# Substitutions in a nanobody against a RelE/ParE family toxin

The target is a type II toxin-antitoxin system RelE/ParE family toxin from Betaproteobacteria.

Target sequence: MPGKASPAPPSANRPAASSPSMPRTRKPLELSPRAAREYHAELEYIAADDPHAAGLVFSRVERTLDLIERNPEIGTPGRLPGTREWPVARTSLTVIYRLRPTKIQVARILHQRRKFP

Starting nanobody, numbered sequentially along the chain: QVQLVESGGGLVQAGGSLRLSCAASGLTLRIILAGWFRQAPGKEREFVAAITGSGKPSYADSVKGRFTISRDNSKNTQYLQMNSLKPEDTAVYYCAAFASPPGSPSDFRSYWGQGTQVTVSS

In silico complex, binder last:
């Protein structure tokens, strides 16, 4: 099946509604300060020598963040208690996140060693 | 606070040209990477073009030679010039940036626009 998602802003905060409604909105996804620094370091490192690869990695991370935002329970139990993990396809990166009552918090974006040790 | 707003989309005949603009409202951004992505009906969003903060551009193979990305930092605006358009270029085009605001230079975030429709007819 081809992809179906209409892109929504990946990290929009919504103002409080002024009247009663029952929208089917998902929790916003936010990066922790540590995850944001890790993401920045990766993109800046790549972009210094290979802007094309930086664009691809950006696209793949953002697709993964959007997938998690739309489907927050897909992550497998993470190595840290209370977290979930999901790999960024076609990269060595993994998103580590936790589900909070009002948001999805990305705790880390790390290179994952290939399986093992 | 900061919002990216695309403009310049529309309907165009095959072989024609369009120029997309993406302006950031609010604070001037310090850009690590700015880019354009597109999503055709029934397909996943795909990379089109990117430009680094130093001005180095890059392109997906499917658009190389036909599309040109540029950025005017003084206007906080990025552009995508699309020439020799084909029906396969029909999609919603999104601008994006990975950047920080000047008051918080280590606060890097992803910014996305709402998208602008480009339709290329035969």
């Amino acid at each position: 099946m081809p992809g179906k998602a209409s892109p929504a802003p990946p990290s929009a905060n919504r103002p409080a509604a002024s009247s009663p409604s029952m929208p089917r909105t998902r929790k916003p996804l936010e990066l922790s300060p540590r995850a944001a620094r890790e993401y920045h370091a990766e993109l800046e490192y790549i972009a210094a020598d290979d802007p094309h690869a930086a664009g691809l990695v950006f696209s793949r991370v953002e697709r993964t963040l959007d997938l998690i935002e739309r489907n927050p329970e897909i992550g497998t139990p993470g190595r840290l208690p209370g977290t979930r993990e999901w790999p960024v396809a076609r990269t060595s990166l993994t998103v580590i996140y936790r589900l909070r009552p009002t948001k999805i918090q990305v705790a880390r974006i790390l290179h994952q060693r290939r399986k093992f040790p | 606070q900061v919002q990216l707003v695309e403009s310049g989309g529309g309907l165009v005949q095959a072989g024609g040209s369009l120029r997309l603009s993406c302006a950031a409202s609010g604070l001037t951004l310090r850009i690590i990477l700015a880019g354009w992505f597109r999503q055709a009906p029934g397909k996943e969003r795909e990379f089109v073009a990117a430009i680094t903060g130093s001005g180095k551009p890059s392109y997906a193979d499917s658009v190389k030679g036909r599309f040109t990305i540029s950025r005017d930092n003084s206007k906080n605006t990025q552009y995508l010039q699309m020439n020799s358009l084909k029906p396969e270029d029909t999609a919603v085009y999104y601008c994006a940036a990975f950047a920080s605001p000047p008051g918080s230079p280590s606060d890097f975030r992803s910014y996305w626009g709402q998208g602008t429709q480009v339709t290329v007819s035969s």

All structures and outcomes here are computed predictions of the interface, and none has been tested by experiment.

## Design 1: Y59W/A97I/F98L

In the binder's CDR2, Tyr59 hydrogen-bonds through its backbone to the target's His52. In CDR3, Ala97 grazes target Phe58, while Phe98 rests against target Tyr39, His40, Leu43 and Phe58.

Together, the substitutions are predicted to be strongly deleterious. The variant has no reliable pose, so its contacts cannot be read and no single change can be blamed. The starting nanobody remains the incumbent, the best design so far, on which the next substitutions are made.

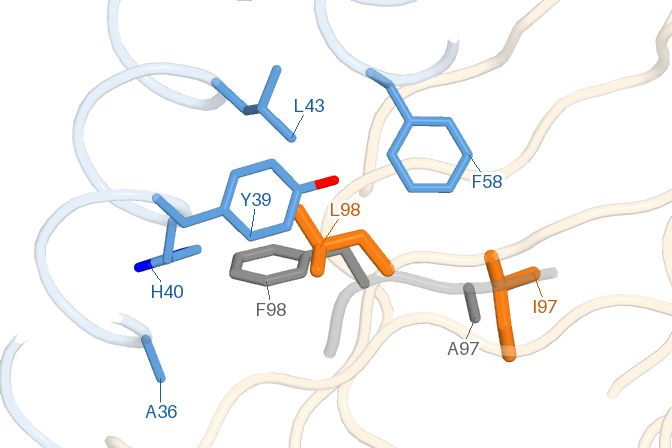
F98L and A97I near target Tyr39, His40, Leu43 and Phe58, with old side chains in gray, new ones in orange and target residues in blue. Dashes in these pictures mark polar contacts in a single prediction; a bond that most other predictions lack is treated as absent in the text.

## Design 2: P57W

The binder's Pro57, in CDR2, makes only glancing contact with target Pro51.

Predicted binding is much weaker with tryptophan, and the incumbent stays. No convincing complex emerges. Replacing a compact, rigid residue with the largest side chain may reshape the loop or crowd the target.

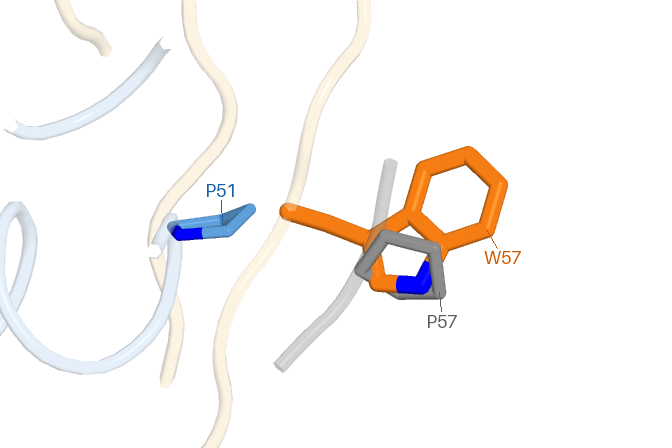
P57W beside target Pro51.

## Design 3: A50H

Ala50 of the binder's CDR2 just reaches Gly55, in a target helix.

This substitution is computed to be highly unfavorable and is dropped. Again, no pose can be trusted. Glycine lets a partner approach a helix closely, so a gap that holds a methyl group plausibly has no room for an imidazole ring.

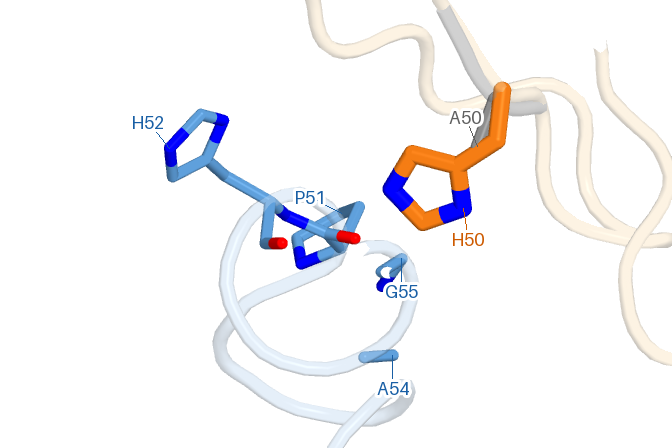
A50H laid onto the earlier pose, near target Pro51, His52, Ala54 and Gly55.

## Design 4: S110H

In CDR3, the binder's Ser110 forms a hydrogen bond with target Glu62.

The modelled interaction gets stronger, and this design becomes the incumbent. His110 keeps the bond and adds packing against target Glu62 and Leu65. As the pose shifts, the binder's framework Phe37 also meets Glu62, and its Arg45 forms a salt bridge with target Asp66. Binder Phe47 and Ala96 lose their respective contacts with target Gly55 and Phe58. The gain probably comes from a larger hydrogen-bond donor together with the new charge pair.

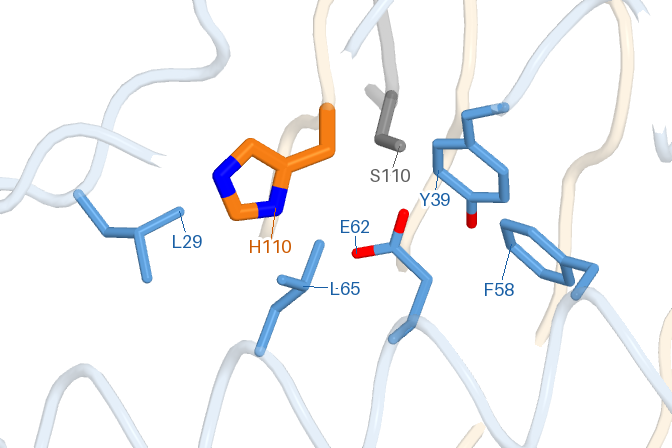
S110H with target Tyr39, Phe58, Glu62 and Leu65.

## Design 5: I32L

The binder's Ile32, in CDR1, lies against target His40 and Leu43.

The leucine variant is expected to be a weaker binder, so the S110H design stands. The pose moves, Leu32 contacts target Phe58 instead, and binder His110 loses its packing on target Glu62 and Leu65. Leucine differs from isoleucine only in where it branches, yet here that seems enough to disturb contacts made by another loop.

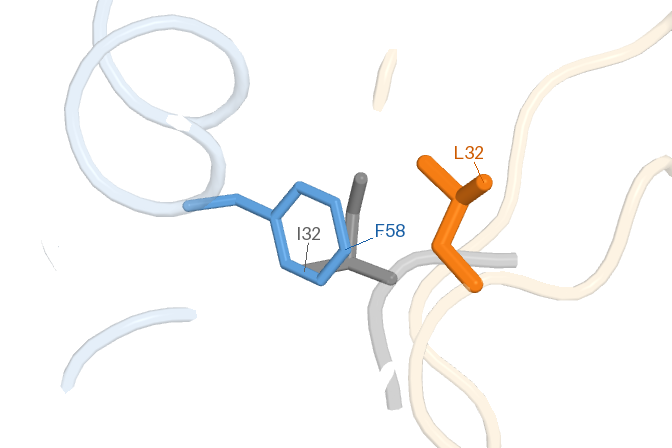
I32L near target Phe58, with the old binder laid onto the new pose.

## Design 6: F108I

Phe108 in the binder's CDR3 sits against target His40.

Isoleucine is predicted to be strongly deleterious and is not kept. The nanobody docks differently, with Ile108 against target Ala54, Gly55 and Phe58 and a backbone-to-backbone hydrogen bond to target Pro51. These new contacts belong to a poorer arrangement. A flat ring against His40 may help hold the original one in place.

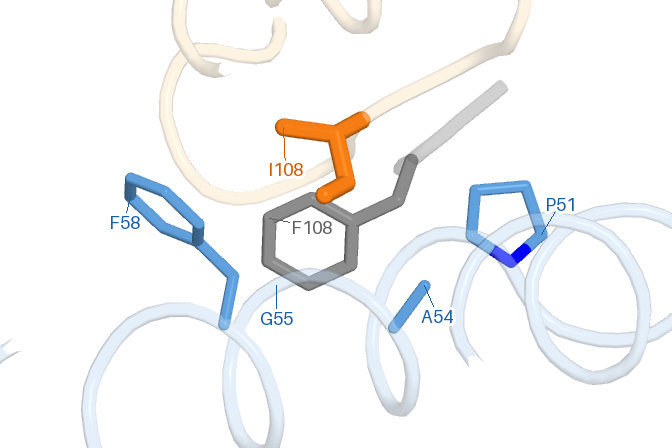
F108I near target Pro51, Ala54, Gly55 and Phe58, with the old binder laid onto the new pose.

## Design 7: P57T/S58G/H110S

In the incumbent's CDR2, Pro57 brushes target His52, while Ser58 hydrogen-bonds to the backbone of His52 and contacts both it and Gly55. The binder's His110 bonds to target Glu62 and leans on Glu62 and Leu65.

Predicted binding is stronger, and all three substitutions are carried forward. Thr57 lightly touches target Pro51, and Gly58 skims Pro51 and His52. The restored Ser110 bonds to Glu62 and contacts target Phe58. In the shifted pose, binder Ile32, Leu33 and Phe47 gain contacts with target Glu44, Ala54 and His52, respectively. Binder Phe37 and Arg45 give up their packing on target Glu62 and Asp66, but Arg45 also escapes the like charge of target Arg70.

The new incumbent differs from the start only by P57T/S58G, so that pair accounts for its advantage over the start, although the two cannot be separated. A more flexible, less bulky CDR2 may settle better against the target.

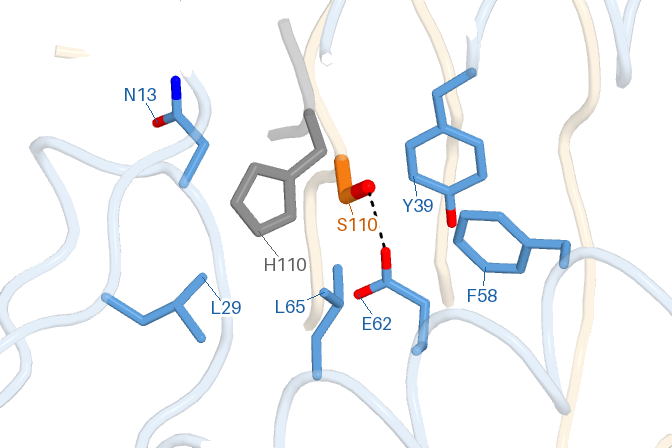
H110S with target Tyr39, Phe58, Glu62 and Leu65.

## Design 8: Y111E

The binder's Tyr111, in CDR3, has a marginal contact with Asn13 near the target's N-terminus.

Glutamate is predicted to be neutral, and the incumbent keeps tyrosine. Glu111 finds no consistent partner. The pose shifts, and the backbone of binder Tyr59 bonds to target His52. Tolerance of so large a chemical change suggests that position 111 contributes little to the interface.

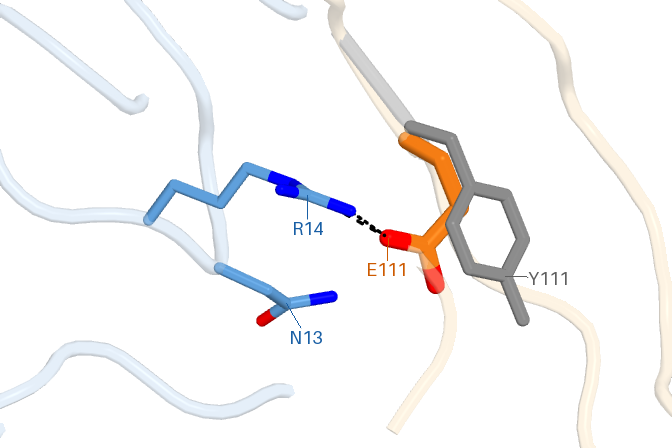
Y111E near target Asn13 and Arg14.

## Design 9: I32F

In the current pose, the binder's Ile32 contacts target His40 and Glu44.

The modelled interaction is about as strong as before, so isoleucine stays. Phe32 retains both partners and reaches target Leu43 and Ala47, while binder Thr52 loses its contact with Ala47. The site evidently has room for a ring, but what it adds may be offset by what Thr52 gives up.

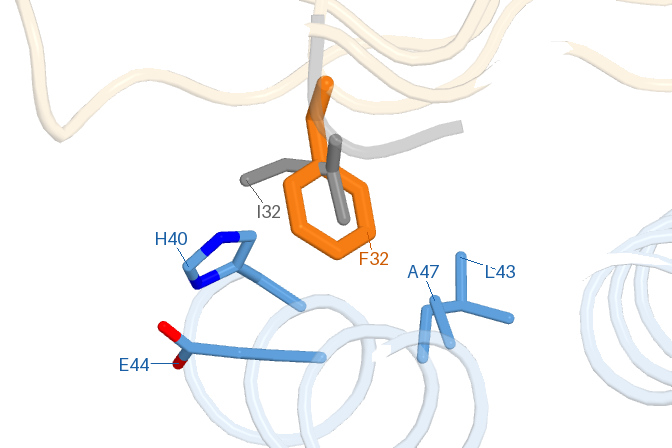
I32F along target His40, Leu43, Glu44 and Ala47.

## Design 10: G58N

The binder's Gly58 lies just within reach of target Pro51 and His52.

With asparagine, the nanobody is expected to be a much weaker binder, and glycine is retained. The variant has no dependable pose. Since both serine and glycine are accommodated here, the likely problem is that a larger side chain does not fit so close to the target helix.

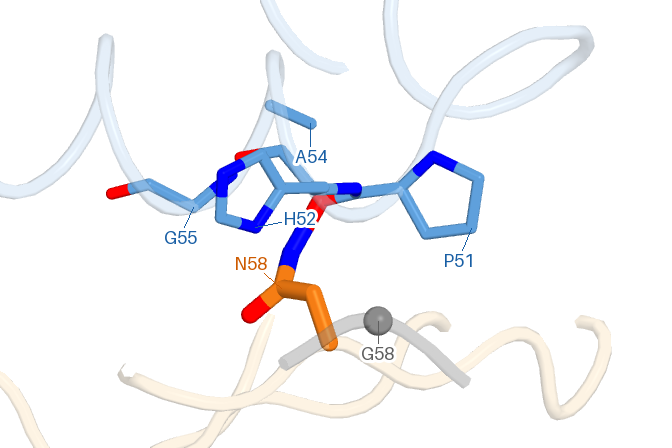
G58N near target Pro51, His52, Ala54 and Gly55.

## Design 11: F98N

Phe98 of the binder's CDR3 spans target Tyr39, His40, Leu43 and Phe58.

Predicted binding is essentially unchanged, and the incumbent stands. Asn98 keeps Leu43 and Phe58 but loses Tyr39 and His40, while the backbone of binder Tyr59 gains a hydrogen bond to target His52. That bond might compensate, but the contacts do not really explain why a small polar residue serves as well on this largely hydrophobic patch.

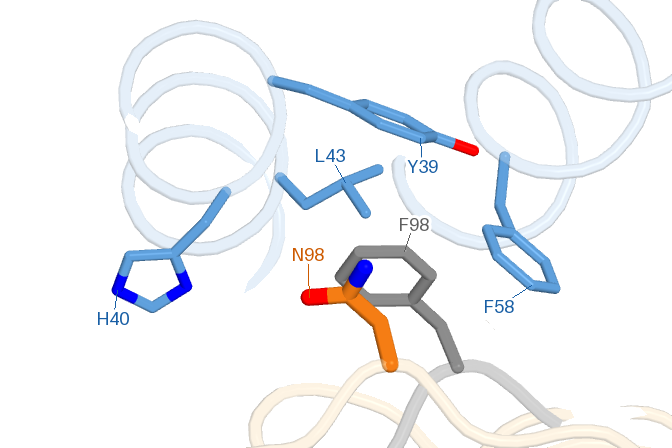
F98N facing target Tyr39, His40, Leu43 and Phe58.

## Design 12: T57S/G58R/R109L

In the binder's CDR2, Thr57 grazes target Pro51, and Gly58 grazes Pro51 and His52. Arg109, in CDR3, rests on target Asn13.

The combination is computed to be highly unfavorable and is discarded. It yields no credible pose. Arginine at position 58 is a reasonable suspect, given the result with asparagine, but this design cannot separate it from the other substitutions.

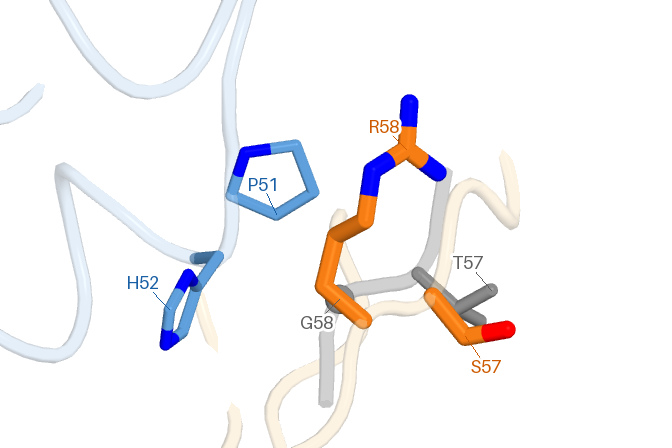
G58R and T57S beside target Pro51 and His52.

## Design 13: S110Y

The binder's Ser110 touches target Phe58 and hydrogen-bonds to target Glu62.

The modelled interaction gets far weaker, and serine stays. Tyr110 lies against target Tyr39 and Phe58 but makes no bond to Glu62. Serine and histidine both make that bond, which suggests that this position needs a donor that can reach the carboxylate. Tyrosine's hydroxyl, at the far end of a rigid ring, is probably in the wrong place.

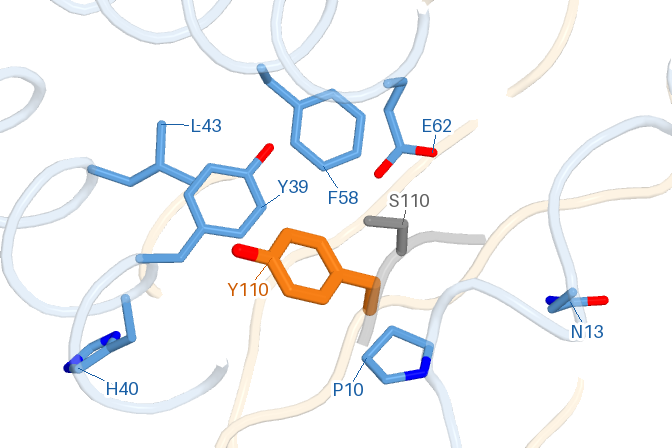
S110Y among target Tyr39, His40, Leu43, Phe58 and Glu62.

## Design 14: I32L

The binder's Ile32 contacts target His40 and Glu44 in the incumbent, which carries Thr57, Gly58 and Ser110.

Leucine is predicted to be beneficial and joins the incumbent. With a shift in pose, Leu32 keeps Glu44 and exchanges His40 for target Leu43, a good hydrophobic match. In Design 5, on a binder with Pro57, Ser58 and His110, the same substitution weakened predicted binding and turned toward target Phe58. Its value therefore seems to depend on how the other loops position CDR1.

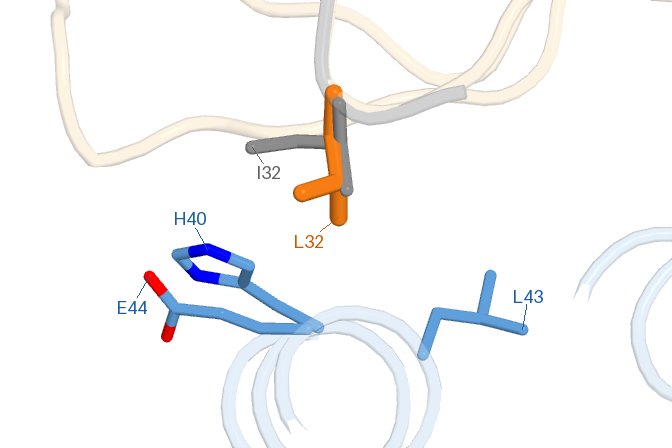
I32L with target His40, Leu43 and Glu44.

## Design 15: F98V

The binder's Phe98 still covers target Tyr39, His40, Leu43 and Phe58.

Valine is computed to be unfavorable, so phenylalanine remains. Val98 keeps only His40 and Phe58. The pose shifts, bringing binder Leu32 onto target His40 and binder Lys56 onto target Pro51. Smaller size alone is a poor explanation, because asparagine was neutral, though on the previous incumbent. Asparagine kept the Leu43 contact that valine loses, and valine's branching next to the backbone may also fit badly.

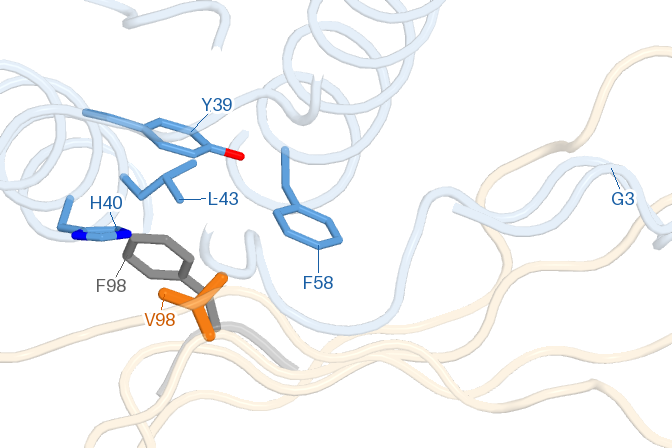
F98V facing target Tyr39, His40, Leu43 and Phe58.

## Design 16: F108Y

The binder's Phe108 has target His40 as its packing partner.

This substitution is predicted to be neutral and is not adopted. The pose adjusts, but Tyr108 stays on His40, and its hydroxyl gains no bond to the target. Set beside the isoleucine result, this suggests that the aromatic ring is the useful feature.

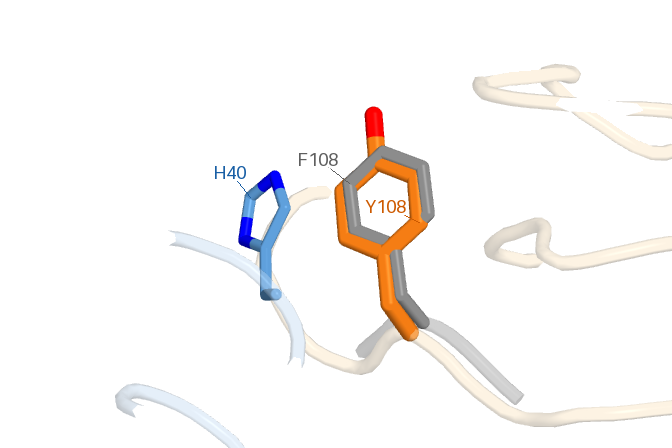
F108Y against target His40.

## Design 17: L33N

Leu33, in the binder's CDR1, rests on target Ala54.

Predicted binding is far weaker, and the incumbent is unchanged. The nanobody takes up a different pose, in which Asn33 only skims target Tyr39 and Leu43. Asparagine resembles leucine in shape, but its amide needs hydrogen-bond partners that an alanine methyl group cannot supply. The nonpolar contact probably helps anchor CDR1.

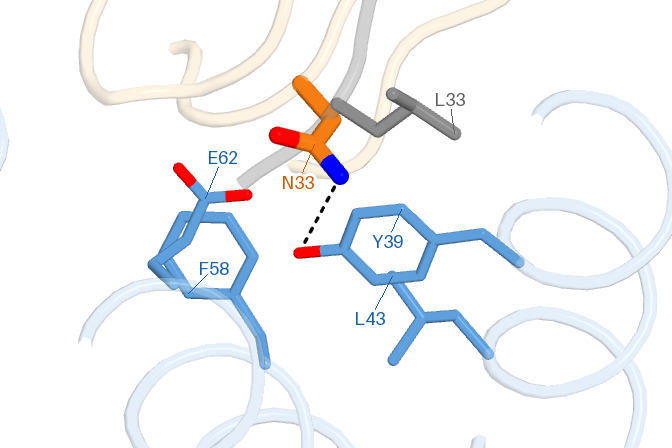
L33N near target Tyr39, Leu43, Phe58 and Glu62, with the old binder laid onto the new pose.

## Design 18: A97V

Ala97 of the binder's CDR3 is in faint contact with target Phe58.

The valine variant is expected to be an equally strong binder, and alanine is kept. Despite a shift in pose, Val97 makes the same faint contact. The extra methyl groups apparently fit without adding useful surface against the target.

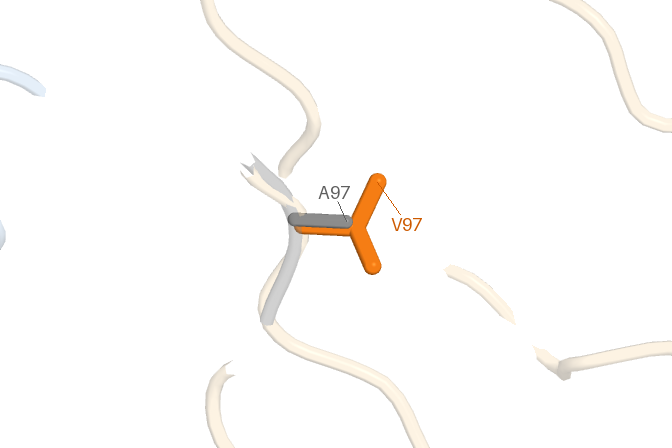
A97V, with no target residue close enough to be drawn.

## Design 19: L33F/T52D/F108L

The binder's Leu33 contacts target Ala54, its CDR2 Thr52 contacts target Ala47 and Pro51, and its Phe108 contacts target His40.

The modelled interaction gets much weaker, and none of the substitutions is kept. In a shifted pose, Phe33 spreads over target Ala54, Gly55 and Phe58, Leu108 stays on His40, and binder Lys56 meets target Pro51. Asp52 withdraws to the edge of Ala47 and Pro51. A charge beside this nonpolar surface, the lost ring at 108 and the extra bulk at 33 could each contribute, and their effects cannot be told apart.

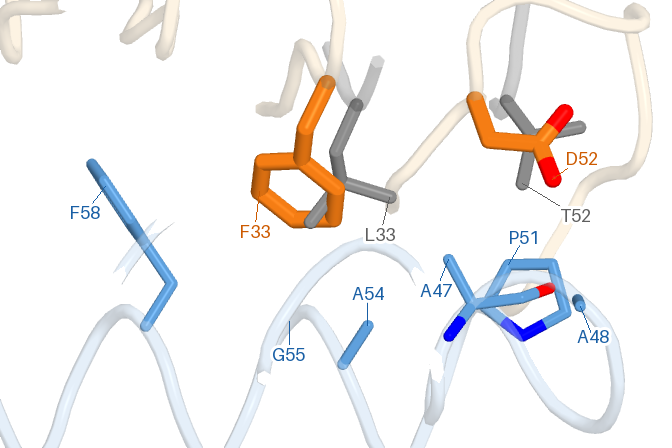
L33F and T52D near target Ala47, Ala48, Pro51, Ala54, Gly55 and Phe58.

## The best design and what the target favors

The best design overall is Design 14, which carries I32L/P57T/S58G relative to the start. Its predicted binding is much stronger than that of the starting nanobody, and its interface is modelled with confidence.

Final sequence: QVQLVESGGGLVQAGGSLRLSCAASGLTLRILLAGWFRQAPGKEREFVAAITGSGKTGYADSVKGRFTISRDNSKNTQYLQMNSLKPEDTAVYYCAAFASPPGSPSDFRSYWGQGTQVTVSS

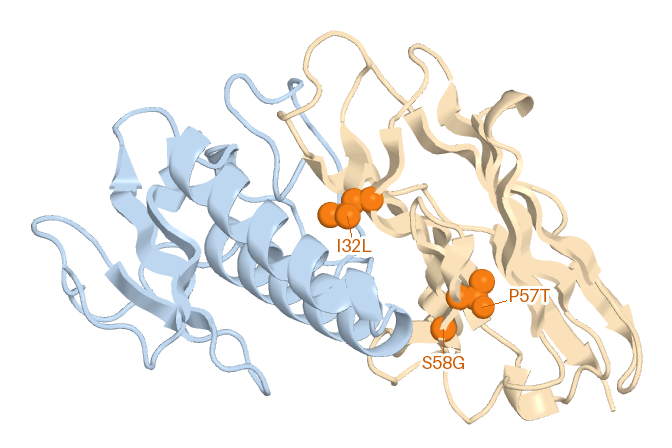
The final complex, with the target in pale blue, the binder in pale orange and side chains that differ from the start as orange spheres.

The predictions favor a binder that covers the target's helical surface from Tyr39 to Arg63 with mostly nonpolar side chains. In CDR1, Leu32 meets target Leu43 and Glu44, an advantage seen only alongside Thr57, Gly58 and Ser110. Position 33 favors a hydrophobic residue, leucine, against target Ala54. In CDR3, position 108 favors an aromatic ring against target His40. Phe98 covers target Tyr39, His40, Leu43 and Phe58, although the neutral result with asparagine suggests that its ring is not essential.

Near the target's Pro51 to Gly55, the predictions favor a compact CDR2, with alanine at 50 and the Thr57/Gly58 pair. Binder Thr52 rests on target Ala47 and Pro51, and binder Lys56 bonds to the backbone of target Ala48. At the other end, position 110 favors a donor that reaches target Glu62, with serine in the best design.

The framework also carries the interface, though these residues are never varied. Binder Phe37 lies on target Phe58 and Ser59, and binder Phe47 on target His52, Gly55 and Leu56. Binder Trp112 contacts target Phe58 and bonds to Glu62, and the binder's Glu44 forms a salt bridge with target Arg63.

The predictions argue against bulky residues at binder positions 50, 57 and 58, asparagine at 33, valine at 98, isoleucine at 108 and tyrosine at 110. The single substitutions at 97 and 111 make little difference. Throughout, extra contacts alone are a poor guide, and a substitution is best judged in the pose and sequence in which it will be used.